The target is a viral A-type inclusion protein from an unclassified Siphonobacter.

Target sequence: MKTIFFFITLIGGLFLSSCSEKKTALKDEVMAIHDSIMPRMSELMDLQETLTLELTKTDSLLADHPADSALISRQSQLQRLIANLKGADQAMMHWMHEYNADTLTKLEAKQADLYLQNQKKAIETVRDQMQKSITDAQTFRP

Starting antibody Fv, with heavy (HC) and light (LC) chains each numbered sequentially: VH: EVQLQESGPSLVKPSQTLSLTCSVTGDSRTRLGWSWIRKFPGNKLEYMGYINIFGHTGYHPSLKSRISITRDTSKNQHYLQLSSVTTEDTATYYCANFFYHYWGEGTLVTVSA VL: DIVLTQSPATLSVTPGDSVSLSCRASQSVDYQLHWYQQKSHESPRLLIKYANTLESGIPSRFSGSGSGTDFTLSINSVETEDFGMYFCQQQYTLQATFGGGTKLEIK

A model of the two together, with the target as the first chain:
């Protein structure tokens, strides 16, 4: 009798604690991903500015030498790198705009878990997009 | 452009709680989070912690039991509380944006009986 | 945590000299290394961001180089306003850390 009661109480307590800890742990994981990549937003913004300046210079040279194949290739590379940096910038800003702590607090446990799993996948995609766009831009720079 | 200004008492007694306010003005994409940093006598800088735009905090492990960073988004302010202070907490305290691009002017806090 | 070791601790020079300051990280911080100047009773002033990018408004005599674990701040033809403390700072981790500083002083 007492042994069965202790097992039931322990199982019930562990179940409730595990559900609450999973929700808190998943939220902290989403925030950790966001906060880890957020400092690179400054780098992403600086690269956009630098490469835009380089594109302006390349466009001016092309106006004087419109058939120069090296300048045409450089222009195409700069346009692609800038577009990728801007896309990553916009993806992070969109994620931050759509993340809603108030919505999270109003959801039942199952729907809150689904919301957080979706937000985790979204921020991981943004992180990978940001890292790639920055790496590609830095590899291009002399 | 973002401007940051620290305010609070310049003298705190040992065992009390140090409380500082950082007021933020200006508009910038760099208002994505805020940090607290302190400079000890002898010019050593120590990162203390941060708060992000969602209110999530991260603290230096050596301070975790004594530090609290909070915010009031309607006032564009964030706050540092450091409890159980000792004379070793005497420092110039700075607030800064998450990227450390913008720093406040700093405020010297002396912990003395 | 990532330890940043700056050397030398003090560098005595005459205005017009060119100098280099070293910052070594205990593990790779990629390009996430910044340089600050701090004069007495002032806030830190950002000079170089992401190892090699000059901050707007900073004189071109300042430059940065390096990646991974070894970083250098260079000042070509030191001017009298350049004397003070110089710190490196990493932002590769959420727990940012600072170097111990190099004091640049007049000889």
């Amino acid at each position: 009798m007492k042994t069965i009661f202790f097992f039931i109480t322990l199982i019930g307590g562990l179940f409730l604690s595990s559900c609450s800890e999973k929700k808190t742990a998943l939220k902290d994981e989403v925030m950790a991903i966001h906060d880890s990549i957020m400092p690179r937003m400054s780098e992403l913004m600086d690269l956009q500015e630098t490469l835009t300046l380089e594109l302006t210079k390349t466009d001016s040279l092309l106006a004087d030498h419109p058939a120069d194949s090296a300048l045409i290739s450089r222009q195409s590379q700069l346009q692609r790198l800038i577009a990728n940096l801007k896309g990553a910038d916009q993806a992070m800003m969109h994620w931050m705009h759509e993340y809603n702590a108030d919505t999270l607090t109003k959801l039942e446990a199952k729907q809150a878990d689904l919301y957080l799993q979706n937000q985790k996948k979204a921020i991981e995609t943004v992180r990978d997009q940001m890292q790639k766009s920055i790496t590609d831009a830095q590899t291009f720079r002399p | 452009e973002v401007q940051l200004q620290e305010s609070g008492p310049s003298l705190v007694k040992p065992s009390q709680t140090l409380s500082l306010t950082c007021s933020v003005t200006g508009d910038s994409r760099t208002r994505l989070g805020w940090s607290w940093i302190r400079k000890f006598p002898g010019n050593k800088l120590e990162y203390m912690g941060y708060i992000n735009i969602f209110g999530h905090t991260g603290y230096h492990p050596s301070l975790k039991s004594r530090i609290s960073i909070t915010r009031d988004t309607s006032k564009n302010q964030h706050y540092l509380q450091l409890s159980s202070v000792t004379t070793e907490d005497t420092a110039t305290y700075y607030c800064a944006n998450f990227f450390y691009h913008y720093w406040g002017e700093g405020t010297l806090v002396t912990v003395s009986a | 945590d990532i330890v940043l070791t700056q050397s030398p601790a003090t560098l005595s020079v005459t205005p017009g000299d060119s100098v280099s300051l070293s910052c070594r990280a205990s593990q790779s911080v990629d390009y996430q290394l910044h340089w600050y100047q701090q004069k007495s009773h002032e806030s830190p002033r950002l000079l170089i961001k992401y190892a090699n990018t000059l901050e707007s408004g900073i004189p071109s005599r300042f430059s940065g180089s390096g990646s991974g674990t070894d970083f250098t701040l260079s000042i070509n033809s030191v001017e009298t306003e350049d004397f003070g403390m110089y710190f490196c700072q990493q932002q590769y981790t959420l727990q940012a850390t600072f170097g111990g500083g190099t004091k640049l002083e007049i000889k």

Every structure here, and every gain, loss or tie, is computed rather than measured.

## Round 1

Problem: What follows from replacing HC Leu32 to Ala in CDR-H1, with HC Tyr50 to Ala and HC Phe54 to Lys in CDR-H2?

Solution: The variant is far inferior by the score, and no reliable pose emerges. In the parent sequence, HC Leu32 touches target Met38 and Met96, HC Tyr50 hydrogen-bonds to target Asp35, and HC Phe54 lies against target Met31, His34, Trp95, Met96 and Tyr99. Trimming side chains while putting a charge into that largely nonpolar patch probably removes too much support.

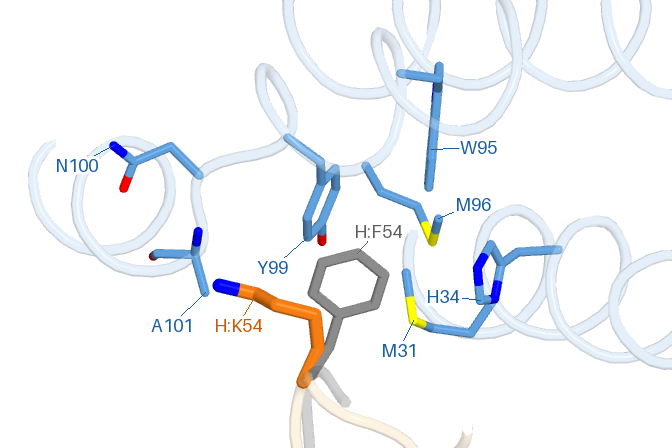
HC Phe54 to Lys, overlaid on the parent pose near target Met31, Trp95 and Tyr99, with the old side chain gray, the new orange and the target blue. These views use one predicted model apiece and draw its polar contacts as dashes; the discussion ignores those that don't recur across predictions.

## Round 2

Problem: How do HC Phe54 to Leu, HC Phe99 to Tyr in CDR-H3 and LC Leu94 to Met in CDR-L3 fare together?

Solution: A weaker binder is expected. HC Leu54 loses target His34 and Met96, HC Tyr99 trades target Pro39 for Met41, and LC Met94 loses target Ser36. The patch around HC position 54 may need a broad ring, though no replacement is isolated.

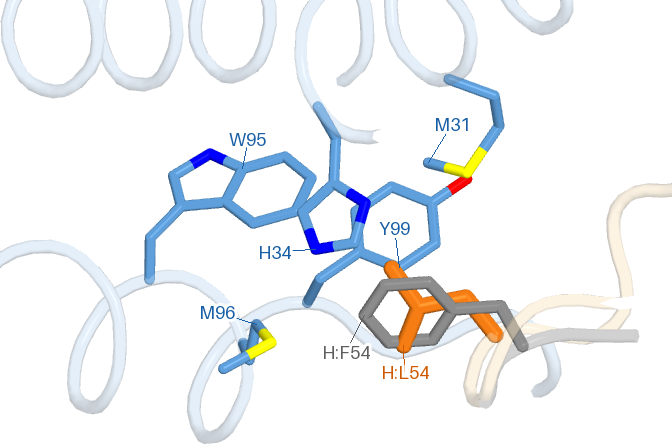
HC Phe54 to Leu beside target Met31, His34, Trp95, Met96 and Tyr99.

## Round 3

Problem: What about LC Lys49 to Ser in the framework, LC Asn52 to Lys in CDR-L2 and LC Leu94 to Phe?

Solution: This set is inferior by the score. The salt bridge from LC Lys49 to target Asp46 disappears, and LC Glu55 now sits near that acid, plausibly repelling it. LC Phe94 only grazes target Asp35, while LC Lys52 finds no lasting partner.

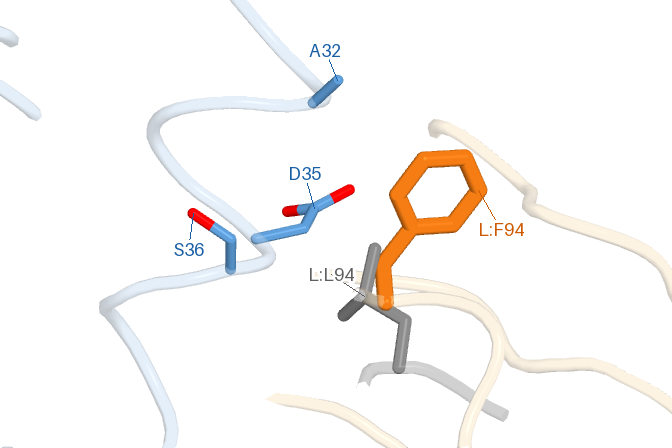
LC Leu94 to Phe near target Ala32, Asp35 and Ser36.

## Round 4

Problem: Suppose we combine HC Asn52 to Phe in CDR-H2 with LC Gln91 to Gly and LC Tyr92 to Leu in CDR-L3?

Solution: The result is expected to be a stronger binder and becomes the parent sequence. HC position 52 gives up a hydrogen bond to target Asp35 and instead packs against target His34, Met38 and Met96. LC Gly91 and LC Leu92 merely brush target Pro39.

The pose shifts: HC Arg29 leaves target Asp89 for Asp46 and Glu49, HC Arg31 takes over Asp89, and HC Tyr50 loses its hydrogen bond. Burying a ring among flexible methionines is an attractive explanation, but the replacements share the credit.

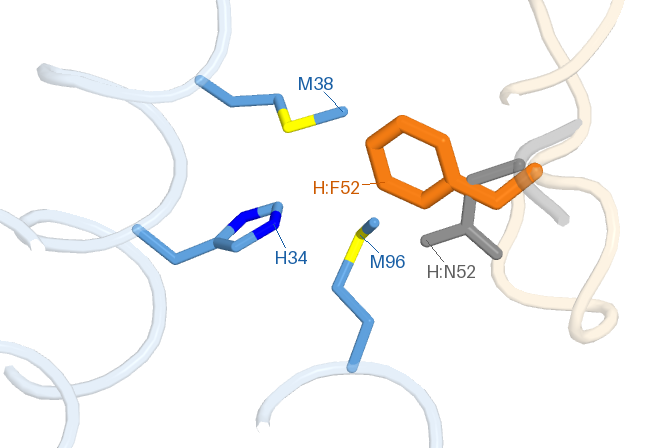
HC Asn52 to Phe by target His34, Met38 and Met96, with the old binder overlaid on the new pose.

## Round 5

Problem: Where do HC Leu32 to Val, LC Tyr50 to Glu in CDR-L2 and LC Leu94 to Ala lead?

Solution: A much weaker binder is expected, with no dependable pose. In the parent, HC Leu32 meets target Met38, Met41, Met45 and Met93, and LC Leu94 covers target Asp35, Met38 and Pro39. Shorter side chains probably leave gaps. LC Tyr50 hydrogen-bonds to target Ser42, Asp46 and the Glu43 backbone, an acidic neighborhood likely to repel glutamate.

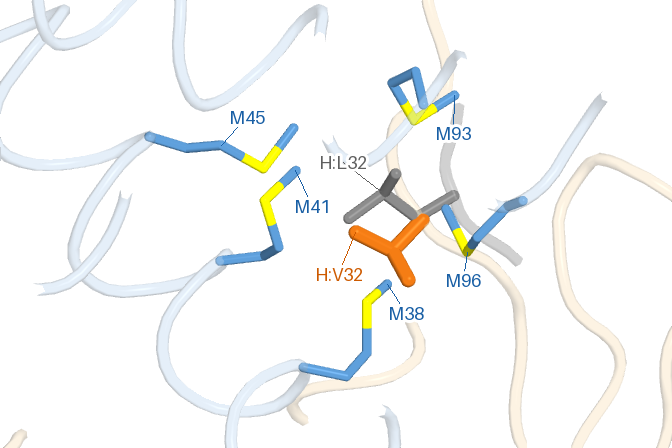
HC Leu32 to Val, overlaid on the parent pose among target Met38, Met41, Met45, Met93 and Met96.

## Round 6

Problem: Does HC Tyr100 to Gly in CDR-H3 matter?

Solution: The score is about the same, and the parent stays. Neither residue holds a steady target contact. The pose moves, and gains such as HC Tyr50 bonding to target Asp35 appear to offset losses such as the HC Arg31 bridge to target Asp89.

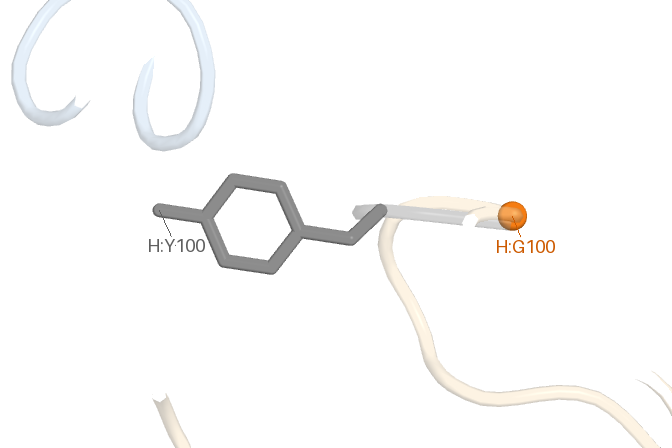
HC Tyr100 to Gly, with the old binder overlaid on the new pose and no target residue close enough to draw.

## Round 7

Problem: What happens with HC Arg31 to Ser in CDR-H1, HC Phe52 to Asn and LC Leu92 to Tyr?

Solution: By the score, the variant is inferior. HC Ser31 loses touch with the target, and HC Asn52 exchanges the ring's packing for its former hydrogen bond to target Asp35. LC Tyr92 has no steady contact. As the pose shifts, HC Arg29 abandons target Asp46 and Glu49 for Asp89, so the starting arrangement partly returns.

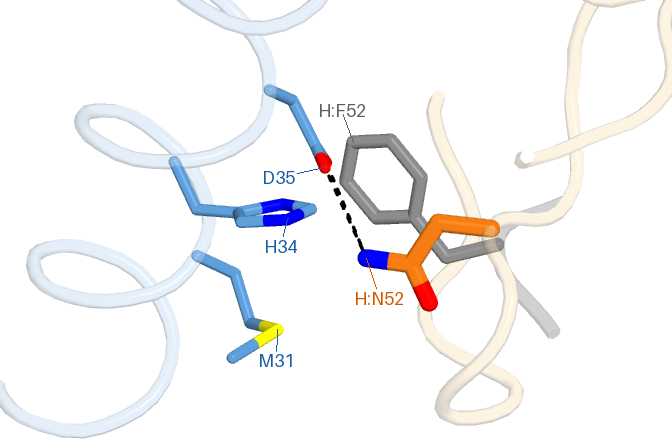
HC Phe52 to Asn near target Met31, His34 and Asp35, with the old binder overlaid on the new pose.

## Round 8

Problem: And HC Arg31 to Phe alone?

Solution: It is expected to be a weaker binder. The salt bridge to target Asp89 goes, the ring finds nothing to settle on, and HC Arg29 also loses its bridges. Since serine likewise makes no contact here, the position seems to need a long, positive side chain.

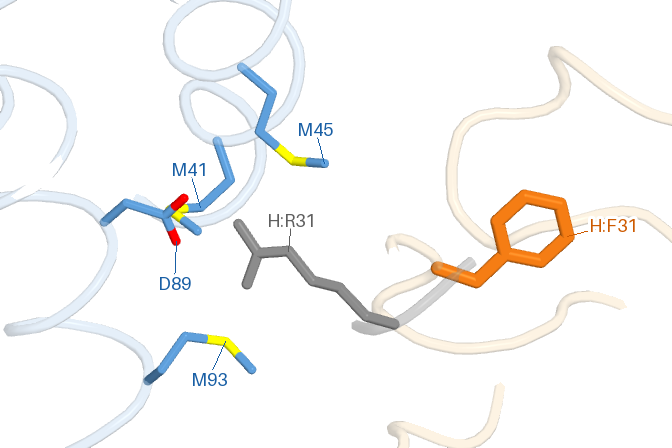
HC Arg31 to Phe near target Met41, Met45, Asp89 and Met93.

## Round 9

Problem: What does LC Leu94 to Met do by itself?

Solution: Predicted binding is essentially unchanged, so leucine stays. Both residues cover target Asp35, Met38 and Pro39, suggesting that similar nonpolar side chains are interchangeable in this pose.

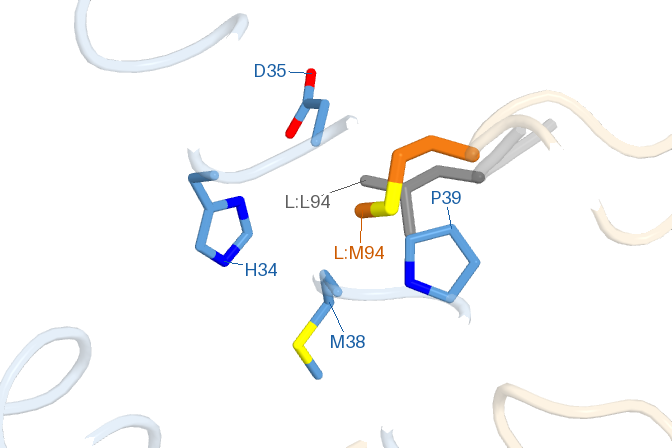
LC Leu94 to Met beside target Asp35, Met38 and Pro39.

## Round 10

Problem: What is the effect of LC Thr93 to Val in CDR-L3?

Solution: It ties with the parent and is not kept. These similarly shaped residues only skim target Pro39, so the hydroxyl probably contributes little.

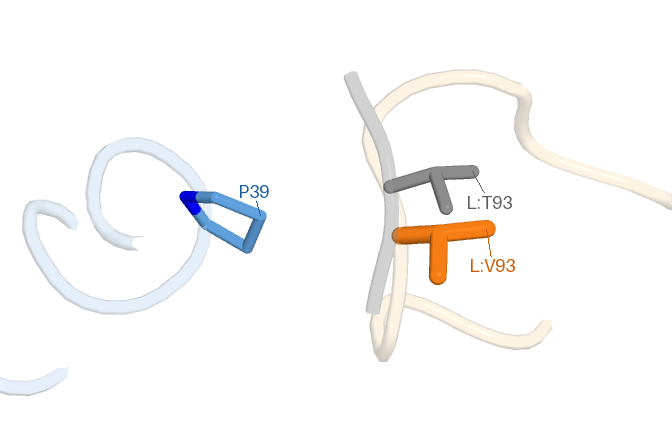
LC Thr93 to Val near target Pro39.

## Round 11

Problem: How does LC Gln32 to Phe in CDR-L1 compare?

Solution: The score is level, and glutamine stays. The ring rests on target Arg40, where glutamine only brushed Arg40 and Glu43. Elsewhere HC Phe54 exchanges partners and HC Phe99 loses target Pro39, so the changes may cancel.

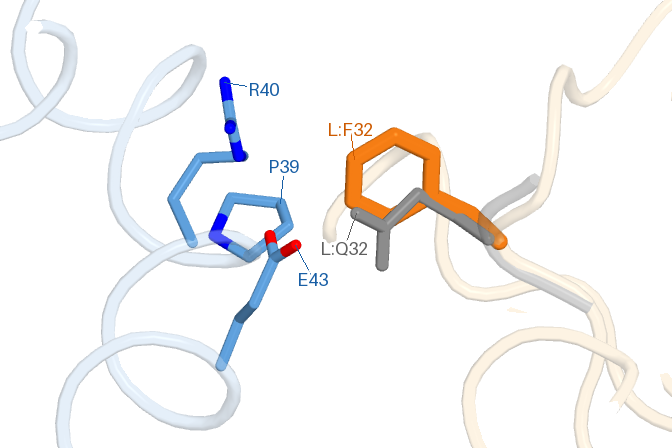
LC Gln32 to Phe near target Pro39, Arg40 and Glu43.

## Round 12

Problem: What comes of LC Leu92 to Ile?

Solution: No real change in binding is expected, and the parent stands. Either isomer makes only glancing contact with target Pro39.

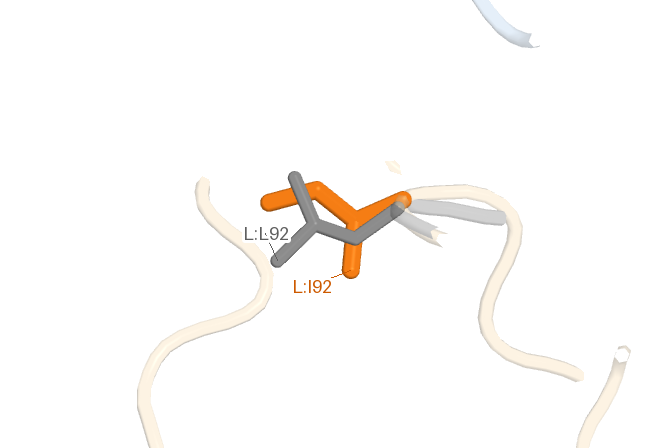
LC Leu92 to Ile, with no target residue close enough to draw.

## Round 13

Problem: What does HC Leu32 to Phe bring?

Solution: It is superior by the score and is carried forward. The ring keeps target Met38, Met41, Met45 and Met93 and adds Met92 and Met96, while HC Tyr50 regains its hydrogen bond to target Asp35. This methionine-rich site apparently rewards bulk, consistent with the poor showing of the variants containing alanine or valine here.

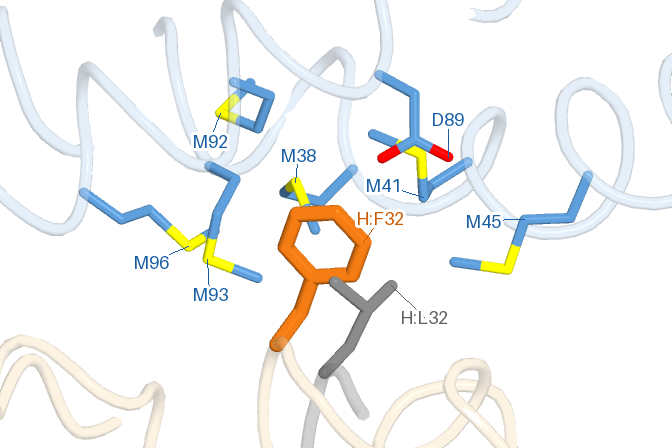
HC Leu32 to Phe among target Met38, Met41, Met45, Met92, Met93 and Met96.

## Round 14

Problem: How does LC Thr53 to Lys in CDR-L2 fare?

Solution: A weaker binder is expected, so threonine stays. Neither residue steadily touches the target, and the contacts do not explain the loss.

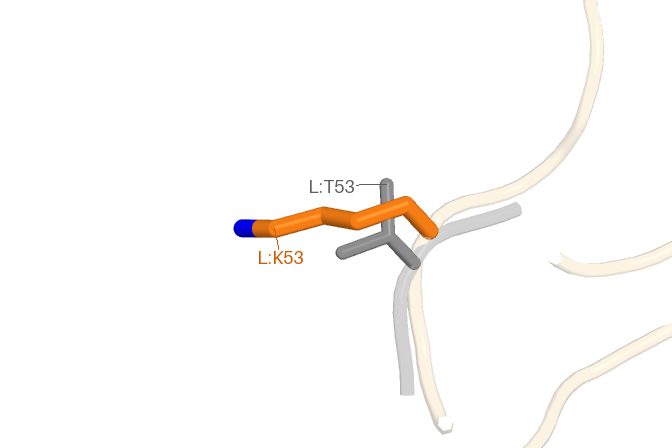
LC Thr53 to Lys, with no target residue close enough to draw.

## Round 15

Problem: What follows from HC His101 to Phe in CDR-H3?

Solution: The variant is superior by the score and becomes the parent sequence. Histidine scarcely reaches target Ser42, whereas phenylalanine packs against it. The larger, less polar ring probably fills the space more snugly.

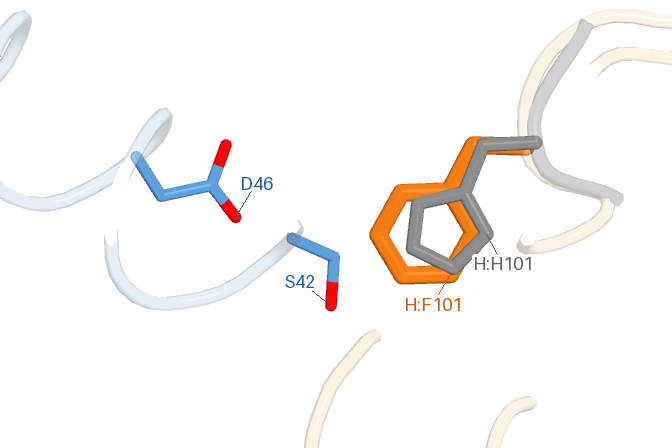
HC His101 to Phe near target Ser42 and Asp46.

## Round 16

Problem: What happens when HC Arg29 to Lys in CDR-H1 joins HC Phe99 to Ile and LC Tyr50 to Phe?

Solution: This is expected to be a far weaker binder. Despite its positive charge, HC Lys29 loses the bridges to target Asp46 and Glu49, and HC Arg31 lets go of target Asp89. LC Phe50 still packs but, lacking a hydroxyl, loses the hydrogen bonds to target Ser42 and the Glu43 backbone. HC Ile99 trades target Met45 for Met38 and Met41 and adds a backbone hydrogen bond to Ser42. The lost polar contacts are plausible causes, though none is isolated.

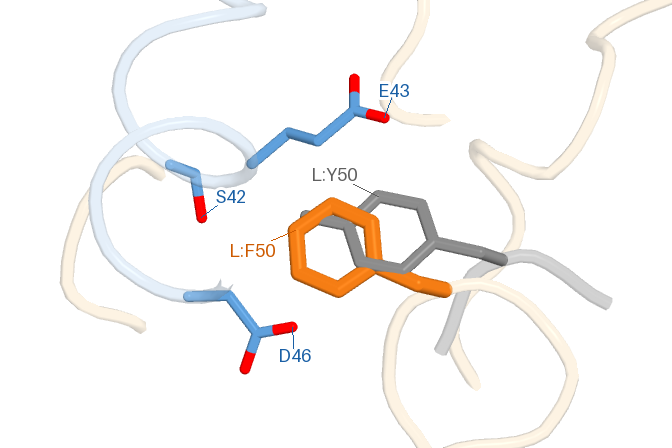
LC Tyr50 to Phe beside target Ser42, Glu43 and Asp46.

## What the target wants

The best design comes from round 15 and is far superior to the start by the score. It carries HC Phe32, Phe52 and Phe101, with LC Gly91 and Leu92.

Final sequence: VH: EVQLQESGPSLVKPSQTLSLTCSVTGDSRTRFGWSWIRKFPGNKLEYMGYIFIFGHTGYHPSLKSRISITRDTSKNQHYLQLSSVTTEDTATYYCANFFYFYWGEGTLVTVSA VL: DIVLTQSPATLSVTPGDSVSLSCRASQSVDYQLHWYQQKSHESPRLLIKYANTLESGIPSRFSGSGSGTDFTLSINSVETEDFGMYFCQQGLTLQATFGGGTKLEIK

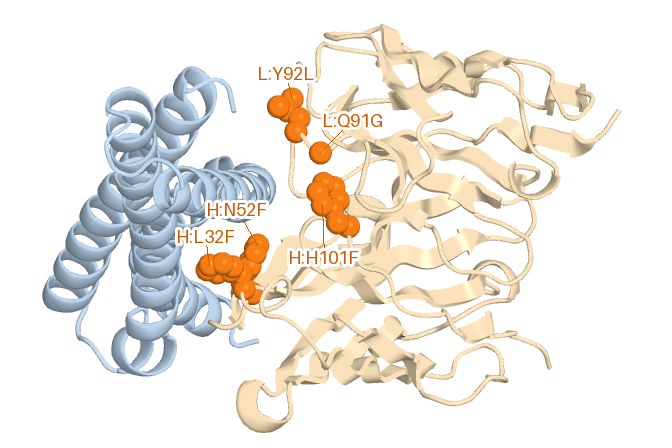
The final complex, with the target pale blue, the binder pale orange and side chains that differ from the start as orange spheres.

The predictions favor aromatic rings against the target's methionine-rich helices: HC Phe32, Phe52 and Phe54 cover that surface, with HC Phe98, Phe99 and Phe101 along target Met38 to Met45. LC position 94 suits leucine or methionine.

Around this core, they favor positive side chains facing target acids: HC Arg29 at Asp46 and Glu49, HC Arg31 at Asp89, and LC Lys49 at Asp46. Tyrosine hydroxyls supply hydrogen bonds, from HC Tyr50 to target Asp35 and from LC Tyr50 to target Ser42 and the Glu43 backbone.

The predictions disfavor losing HC Arg31 or placing lysine at LC position 53. On the less certain evidence of combined replacements, they also argue against shrinking or charging the nonpolar core, removing the other salt bridges or those hydroxyls, and bringing negative charge near target Glu43 and Asp46.